Sequence variants of a minibinder against a bacterial DUF1499 domain-containing protein

The starting design was a helical minibinder of 93 residues, modelled against a surface made mostly of loops on a bacterial DUF1499 domain-containing protein. Every structure and binding outcome described here came from computation, not from experiment.

Target sequence: MWFSGRIMYASFSLLLGFSIIGCTGNRPVDLGLKDGYLRPCPSSPNCVNSMVNEDEVHRIEPFRGVSLAELRELLQNEERVEIVTDHENYLHAEFTSLLMRFVDDVEFFSIAEEQVIHVRSASRLGSSDLGANRRRVEGLRTKLLGGK

Starting binder sequence: AKAEYERALREVGEAAATPDGRRRYDAFARQFDEFERKLGAESDPAKRDQLLIDFMTEVRRLSEGNAPFDRYFLALAAQLVARGYPAVRVFLQ

Folding the sequences together gives this model.
């Protein structure tokens, strides 16, 4: 029988207008809040977390002085970003890279009484991300807070 | 090819534990960020090819002299060719 796998590859490449709609319909089982916290990063250096990670590889600052509504509007206008879960105090968005088309999961947890939005940004692969997750969060911070 | 790219990416992350590796890693990260921004803003196929060539030329330069980074450069080139970026073939010799 012939090389069917190569044919599927070519078809995929021709549909650039397809946009990465994103998820398979199933979230990774470890996304979401656990006991009111964004889950810790794994040991791999492809994850940042503002809430529970203590080490410099994974630690990042939360967003302060912005509302979840402002964040939601920003995310809805970003290219290659799809909001997968949208609850009152929690958002999960998938970010797809332009060149390699890897998907990273970004979660936001709003603690309104503290005026803070915590963030977890993680690659699905167990390898290094060349700083992509940290860069993404800092880029969002600049866009959200740059006019304030 | 995907598995080899992922292995090479892990190796450069580990190499970033040294001062030289950290400098190269951070420089790679900046090149990726700048390139994706430029590519996202460009629709002309010939100009997109040139942006990709310029990007890969810089990644090659930054990889020289460090084995994990040299291996990552080659793995990246191979992966990009496999994903339909034929202009990158010039780097696979």
């Amino acid at each position: 029988m012939w090389f069917s796998g190569r044919i599927m590859y070519a078809s995929f490449s021709l549909l650039l207008g397809f946009s990465i709609i994103g998820c398979t319909g199933n979230r990774p089982v470890d996304l979401g809040l656990k006991d009111g916290y964004l889950r810790p990063c794994p040991s791999s250096p492809n994850c940042v977390n503002s809430m529970v990670n203590e080490d410099e590889v994974h630690r990042i600052e939360p967003f302060r002085g912005v509302s979840l509504a402002e964040l939601r509007e920003l995310l809805q206008n970003e290219e290659r970003v799809e909001i997968v879960t949208d609850h009152e105090n929690y958002l999960h968005a998938e970010f797809t890279s332009l060149l390699m088309r890897f998907v990273d999961d970004v979660e936001f947890f709003s603690i309104a009484e503290e005026q803070v939005i915590h963030v977890r940004s993680a690659s699905r692969l167990g390898s290094s991300d060349l700083g992509a997750n940290r860069r993404r969060v800092e880029g969002l911070r600049t866009k959200l807070l740059g006019g304030k | 090819a995907k598995a080899e790219y992922e292995r090479a990416l892990r190796e450069v992350g580990e190499a970033a534990a040294t001062p030289d590796g950290r400098r190269r890693y951070d420089a790679f990260a900046r090149q990726f960020d700048e390139f994706e921004r430029k590519l996202g803003a460009e629709s002309d196929p010939a100009k997109r090819d040139q942006l990709l060539i310029d990007f890969m030329t810089e990644v090659r330069r930054l990889s020289e002299g460090n084995a994990p980074f040299d291996r990552y450069f080659l793995a990246l080139a191979a992966q990009l060719v496999a994903r339909g970026y034929p202009a990158v073939r010039v780097f696979l010799q």

Helices 1, 2 and 4 of the binder faced two main patches of the target. The first was hydrophobic and comprised target L98, L99, M100 and F102. Binder E36 and L39 lay against L98, binder F35, L80 and Y85 surrounded L99, and binder Y5, Q79 and R83 met M100, with Y5 also reaching F102.

The second patch ran from target L125 to R135. Binder L9, Y25, A29 and F32 gathered around L130, and Y25 also hydrogen-bonded to target S128 and the backbone of L130 and G131. At either end, binder E6 touched L125 and binder D33 formed a salt bridge with R135. Each candidate was compared with the parent sequence, meaning the best design at that point.

(1) The first candidate combined G40L in helix 2 with L80Y in helix 4. G40 had only grazed target L98, whereas L80 had rested on target L99. Compared with the parent sequence, the pair was predicted to reduce affinity for the target. No reliable bound arrangement emerged, so new contacts could not be assigned. Both edits added bulk beside the hydrophobic patch and may have crowded it, but their effects could not be separated.

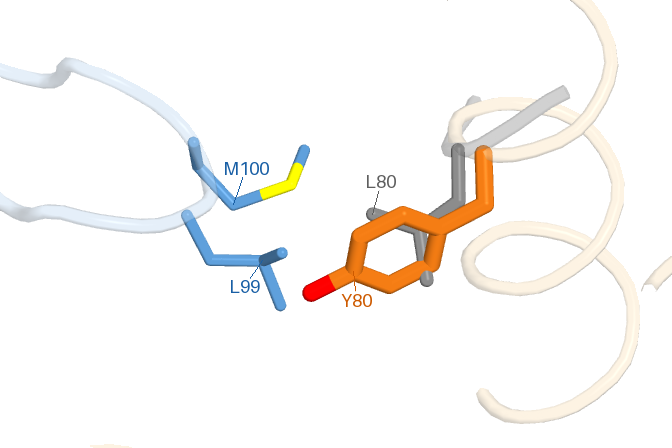
L80Y laid onto the parent's pose near target L99 and M100, with the old side chain in gray, the new one in orange and target residues in blue. Only one of the repeated predictions is pictured each time, with dashes for its possible hydrogen bonds; only those that persist from model to model count as bonds in the text.

(2) R10K exchanged one basic residue for another in helix 1, where the arginine had made marginal contact with target S127 and S128. The binder bearing R10K was expected to hold the target about as well as the parent sequence, which was retained. The lysine brushed only S127. With the charge conserved and little contact to begin with, there was probably little to lose.

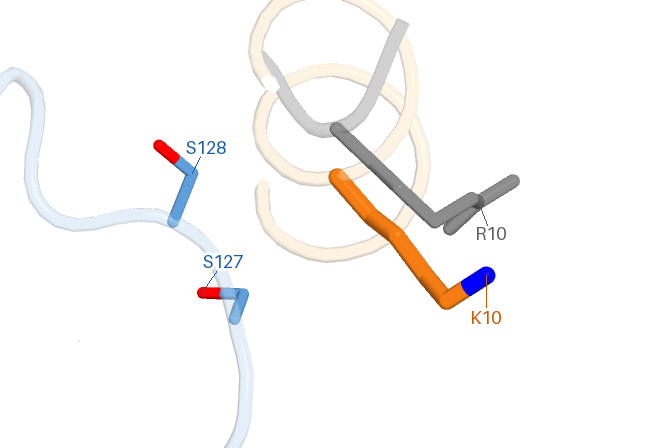
R10K beside target S127 and S128.

(3) A67P placed a proline in helix 4, at a position with no consistent target contact. In the calculations, the edit appeared to be neutral for binding, and it was not kept. The binder shifted on the target, but P67 likewise formed no lasting contact. Proline restricts the backbone and can distort a helix, yet it seemed to be tolerated at this site outside the interface.

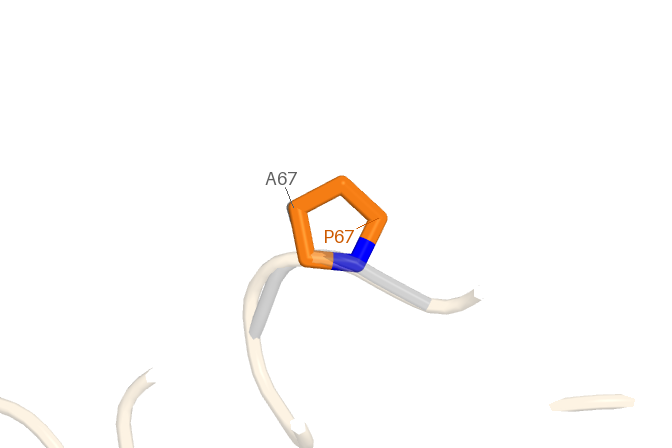
A67P, with the parent laid onto the new pose and no target residue near enough to be drawn.

(4) E36V replaced a helix 2 glutamate that had lain against target L98. Were the binder to take on this edit, the predicted result would be a loss of binding. The candidate could not be placed on the target with confidence. Although valine might seem a natural partner for leucine, it is short, favors helices less and has no polar group, so the position may have needed glutamate's reach or its carboxylate.

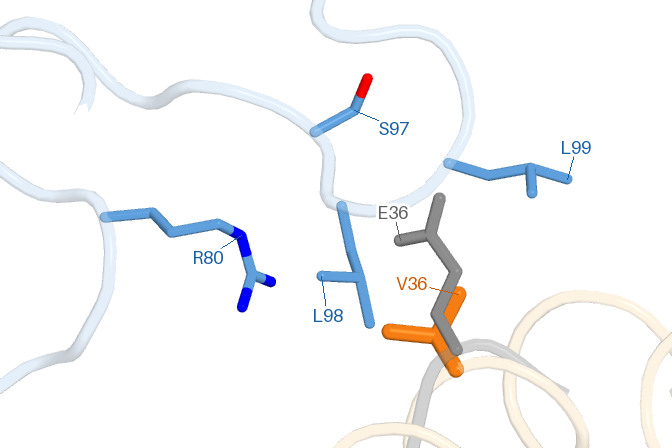
E36V laid onto the parent's pose, with target R80, S97, L98 and L99.

(5) This candidate paired E6R in helix 1 with L39Y in helix 2. E6 had contacted target L125, and L39 had contacted target L98. In terms of predicted binding, the edits made the binder inferior to the parent sequence. The modelled complex was too uncertain to interpret. Either the charge reversal or the larger ring beside L98 could have been responsible, and the starting design remained the parent sequence.

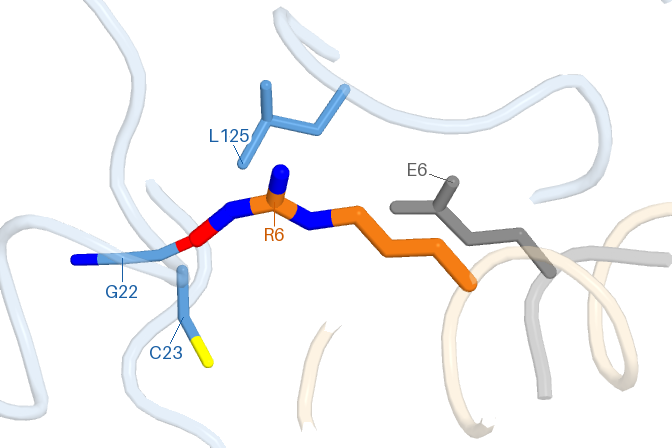
E6R with target G22, C23 and L125.

(6) A29G removed a methyl group in helix 2 that had sat against target L130. Relative to the parent sequence, the edit was predicted to enhance affinity greatly. The binder settled into a shifted position, in which the backbone of G29 hydrogen-bonded to target R135. Further along the helix, binder E36 gained contact with target S97 and a hydrogen bond to the backbone of target L98. Glycine usually destabilizes a helix, but here the missing side chain probably allowed a closer fit to both patches. A29G was carried forward.

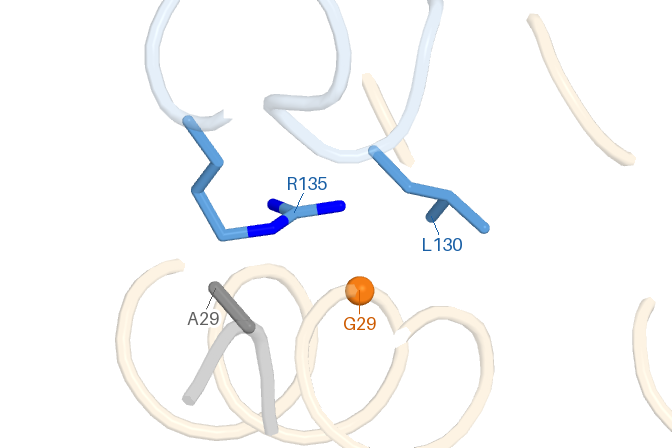
A29G with target L130 and R135.

(7) F28I altered the neighboring helix 2 position, whose aromatic ring lay on target L130 in the new parent sequence. The binder bearing F28I was predicted to stick to the target better than that parent. I28 kept the L130 contact, and elsewhere binder F55 came into contact with target L99. The smaller hydrophobic side chain may have let the helices settle more snugly while still covering L130. F28I joined A29G in the parent sequence.

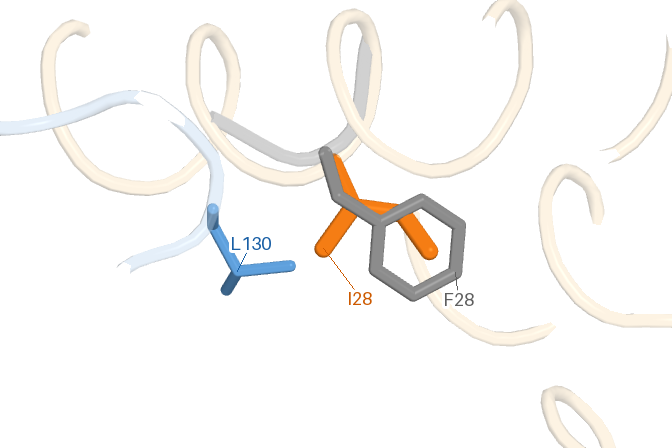
F28I beside target L130.

(8) R83L in helix 4 was combined with Y85M in the following loop. R83 had contacted target C23 and M100 and hydrogen-bonded to the M100 backbone, while Y85 had leaned on target L99. As modelled, the pair appeared to leave binding about unchanged, and it was not adopted. L83 retained only the contact with M100, and M85 still met L99. Nonpolar packing may have made up for the lost hydrogen bond, although opposing effects of the two edits could not be excluded.

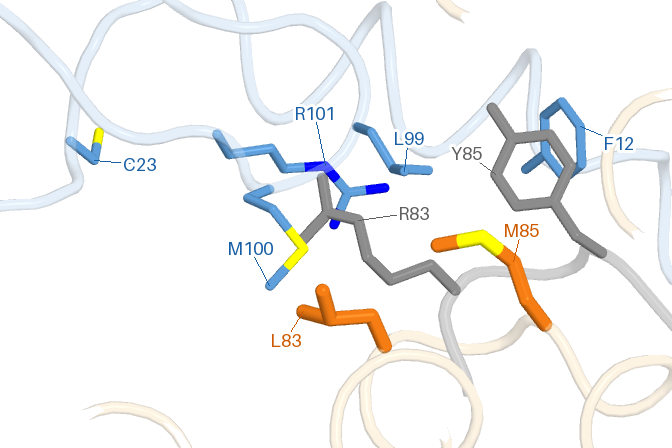
R83L and Y85M with target F12, C23, L99, M100 and R101.

(9) E36W introduced a large aromatic residue into helix 2. In the parent sequence, E36 now formed a salt bridge with target R80, lay along target S97, L98 and L99, and hydrogen-bonded to the backbone of L98 and L99. Adopting the edit would, by prediction, bring a large loss of binding. No dependable complex was obtained. Tryptophan cannot accept hydrogen bonds from backbone amides as a carboxylate does, and it probably also fitted the site poorly.

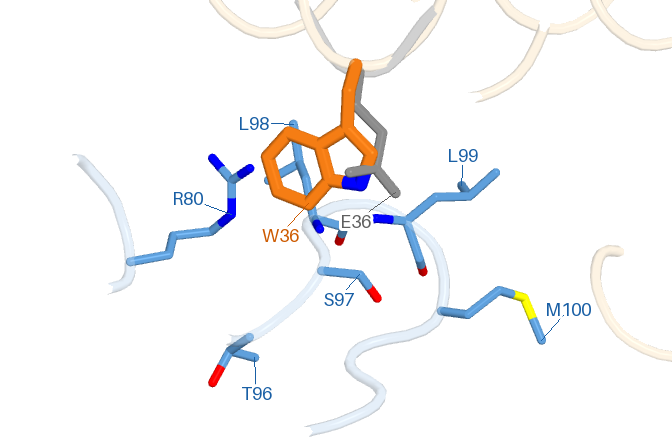
E36W laid onto the parent's pose, with target R80 and T96 through M100.

(10) F32M substituted a flexible side chain for a helix 2 ring that had spanned target L99 and L130. In computed binding, the edit left the binder on par with the parent sequence, which stayed in place. M32 only skimmed those leucines, and both the salt bridge from binder E36 to target R80 and the contact from binder F55 to target L99 disappeared. These losses did not explain the neutral outcome, but they suggested that the salt bridge was dispensable.

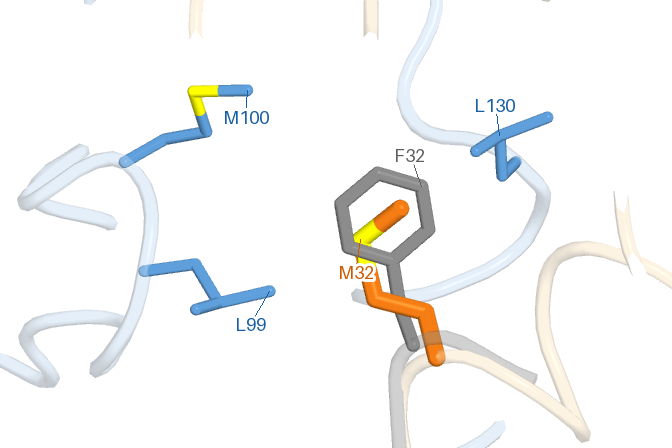
F32M with target L99, M100 and L130.

(11) E36M put an uncharged side chain of similar length in place of the glutamate that engaged target R80 and the backbone of L98 and L99. Against the parent sequence, the edit was predicted to reduce affinity sharply. The candidate had no well-defined position on the target. Methionine offered reach and flexibility without the bulk of tryptophan, so the likeliest defect shared by valine, tryptophan and methionine was the missing carboxylate.

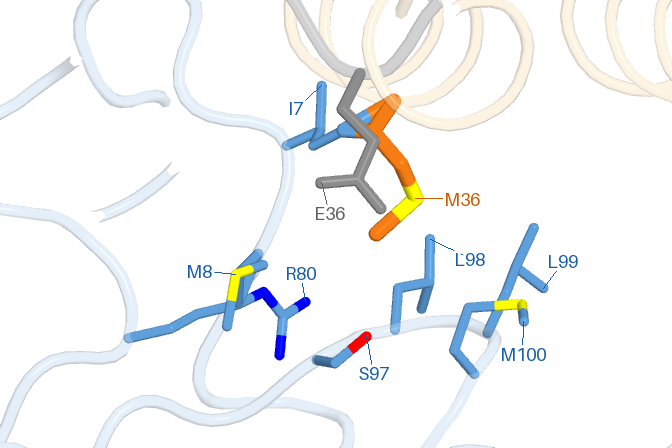
E36M with nearby target residues, including R80, S97, L98, L99 and M100.

(12) V12M lengthened a helix 1 residue that had scarcely reached target L130. The binder bearing V12M was expected to bind less well than the parent sequence. M12 made fuller contact with L130, and binder Y25 gained a hydrogen bond to target S128, but the backbone of binder L9 lost its own bond to S128. The longer side chain may have nudged this loop away from helix 1, at a cost that outweighed the added packing.

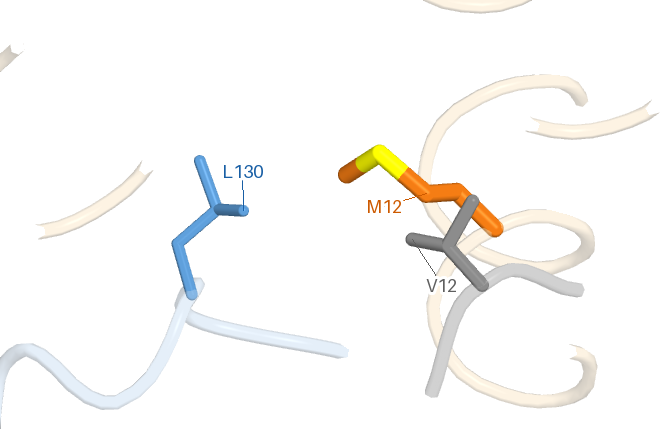
V12M beside target L130.

(13) G29Y placed an aromatic side chain where the backbone of helix 2 hydrogen-bonded to target R135. According to the calculations, the edit appeared to compromise binding severely. No trustworthy binding mode was found. Together with the advantage of glycine over alanine, this suggested that the helix passed too close to the target here to accommodate a side chain comfortably.

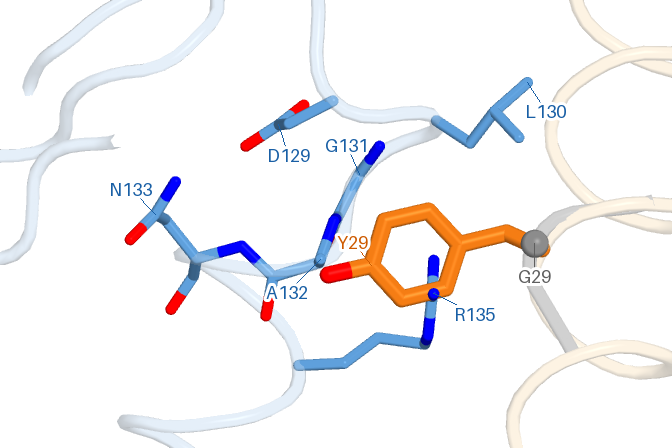
G29Y laid onto the parent's pose, with target D129 through N133 and R135.

(14) Y85D replaced the loop tyrosine that rested on target L99 with a short acidic residue. Were the binder to take on this edit, essentially no change in binding would be expected, and the parent sequence was kept. D85 made no persistent target contact, and the binder shifted. The tyrosine was probably a minor contributor, since binder F32, F35 and E36 also contacted L99 in the parent.

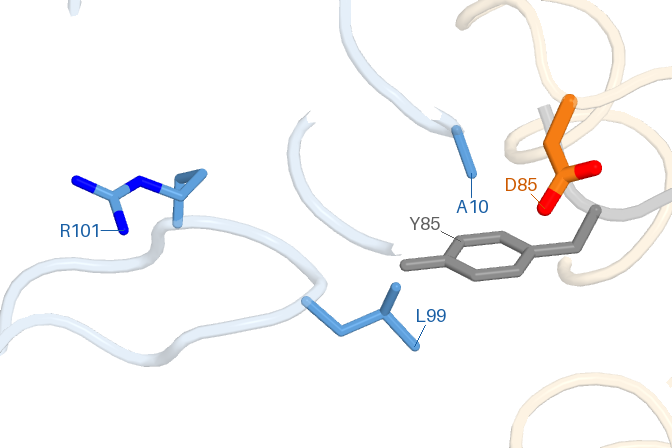
Y85D with target A10, L99 and R101.

(15) R30K and E36Q were made together in helix 2. R30 had lightly touched target R135, while E36 had paired with target R80 and bonded to the backbone of L98 and L99. In terms of modelled binding, the pair made the binder far inferior to the parent sequence. K30 kept the faint R135 contact. Q36 touched R80 and L98 and still bonded to the L98 backbone, but it lost the salt bridge and all contact with S97 and L99. The other substitutions at position 36 made E36Q the likelier cause, although no candidate isolated it.

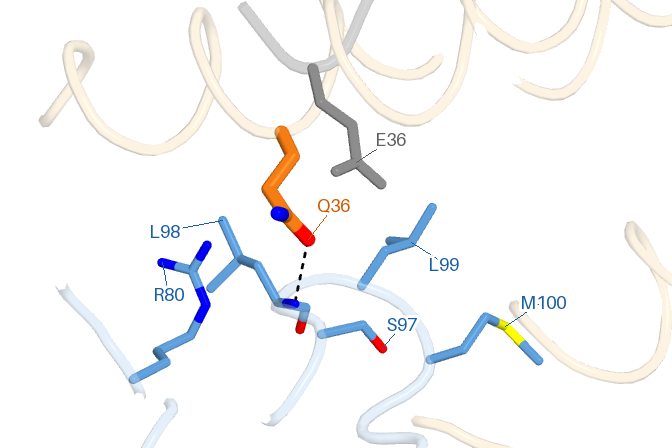
E36Q with target R80, S97, L98, L99 and M100.

(16) E6L in helix 1 was combined with F35T in helix 2. In the parent sequence, E6 only brushed target S127, and F35 lay against target L99. Compared with that parent, the pair was predicted to enhance affinity, and both edits were kept. L6 packed against target F102, while T35 retained little contact with L99. Binder F32 gained contact with target M100, binder L39 reached L99, and binder R83 hydrogen-bonded to the L99 backbone. Leucine may have extended the hydrophobic interface while threonine made room for its neighbors, but neither edit could be credited alone.

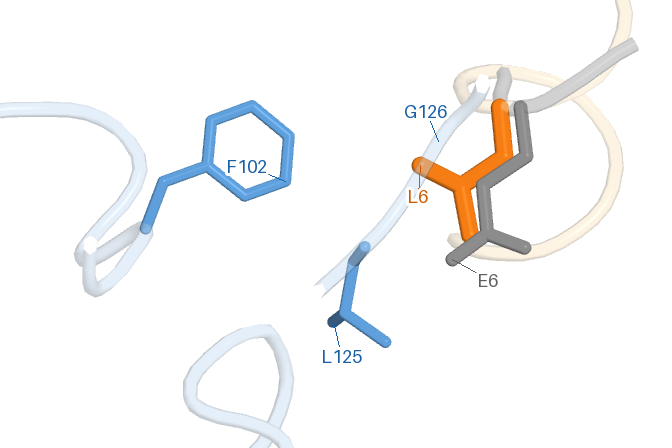
E6L with target F102, L125 and G126.

Candidate 16 was the best design overall. It carried E6L, F28I, A29G and F35T, had a confidently modelled interface, and was predicted to bind far better than the starting design.

Final binder sequence: AKAEYLRALREVGEAAATPDGRRRYDAIGRQFDETERKLGAESDPAKRDQLLIDFMTEVRRLSEGNAPFDRYFLALAAQLVARGYPAVRVFLQ

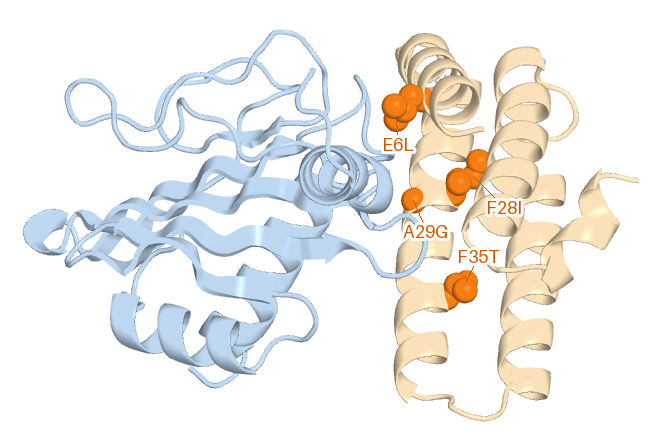
The final complex, with the target in pale blue, the binder in pale orange and the side chains that differ from the start as orange spheres.

Overall, the predictions favored nonpolar cover for both target patches. Binder Y5, L6, F32, L39 and L80, helped by Q79 and R83, enclosed the patch from target L98 to F102, while binder L9, Y25, I28 and F32 surrounded target L130. Isoleucine was preferred to phenylalanine at position 28, and L6 and T35 were favored as a pair. Polar anchors came from binder Y25 at target D129 and L130, and from binder G29 and D33 at target R135. Binder positions 10, 32, 67, 83 and 85 tolerated the edits tried.

The strongest predicted preferences were for glycine at binder position 29, apparently to allow a close approach, and glutamate at position 36, probably to hold the backbone of target L98 and L99. The R80 salt bridge, absent from the final model, seemed less important. The predictions argued against replacing either residue, against lengthening V12 to methionine and, more tentatively, against the bulkier pairs G40L with L80Y and E6R with L39Y.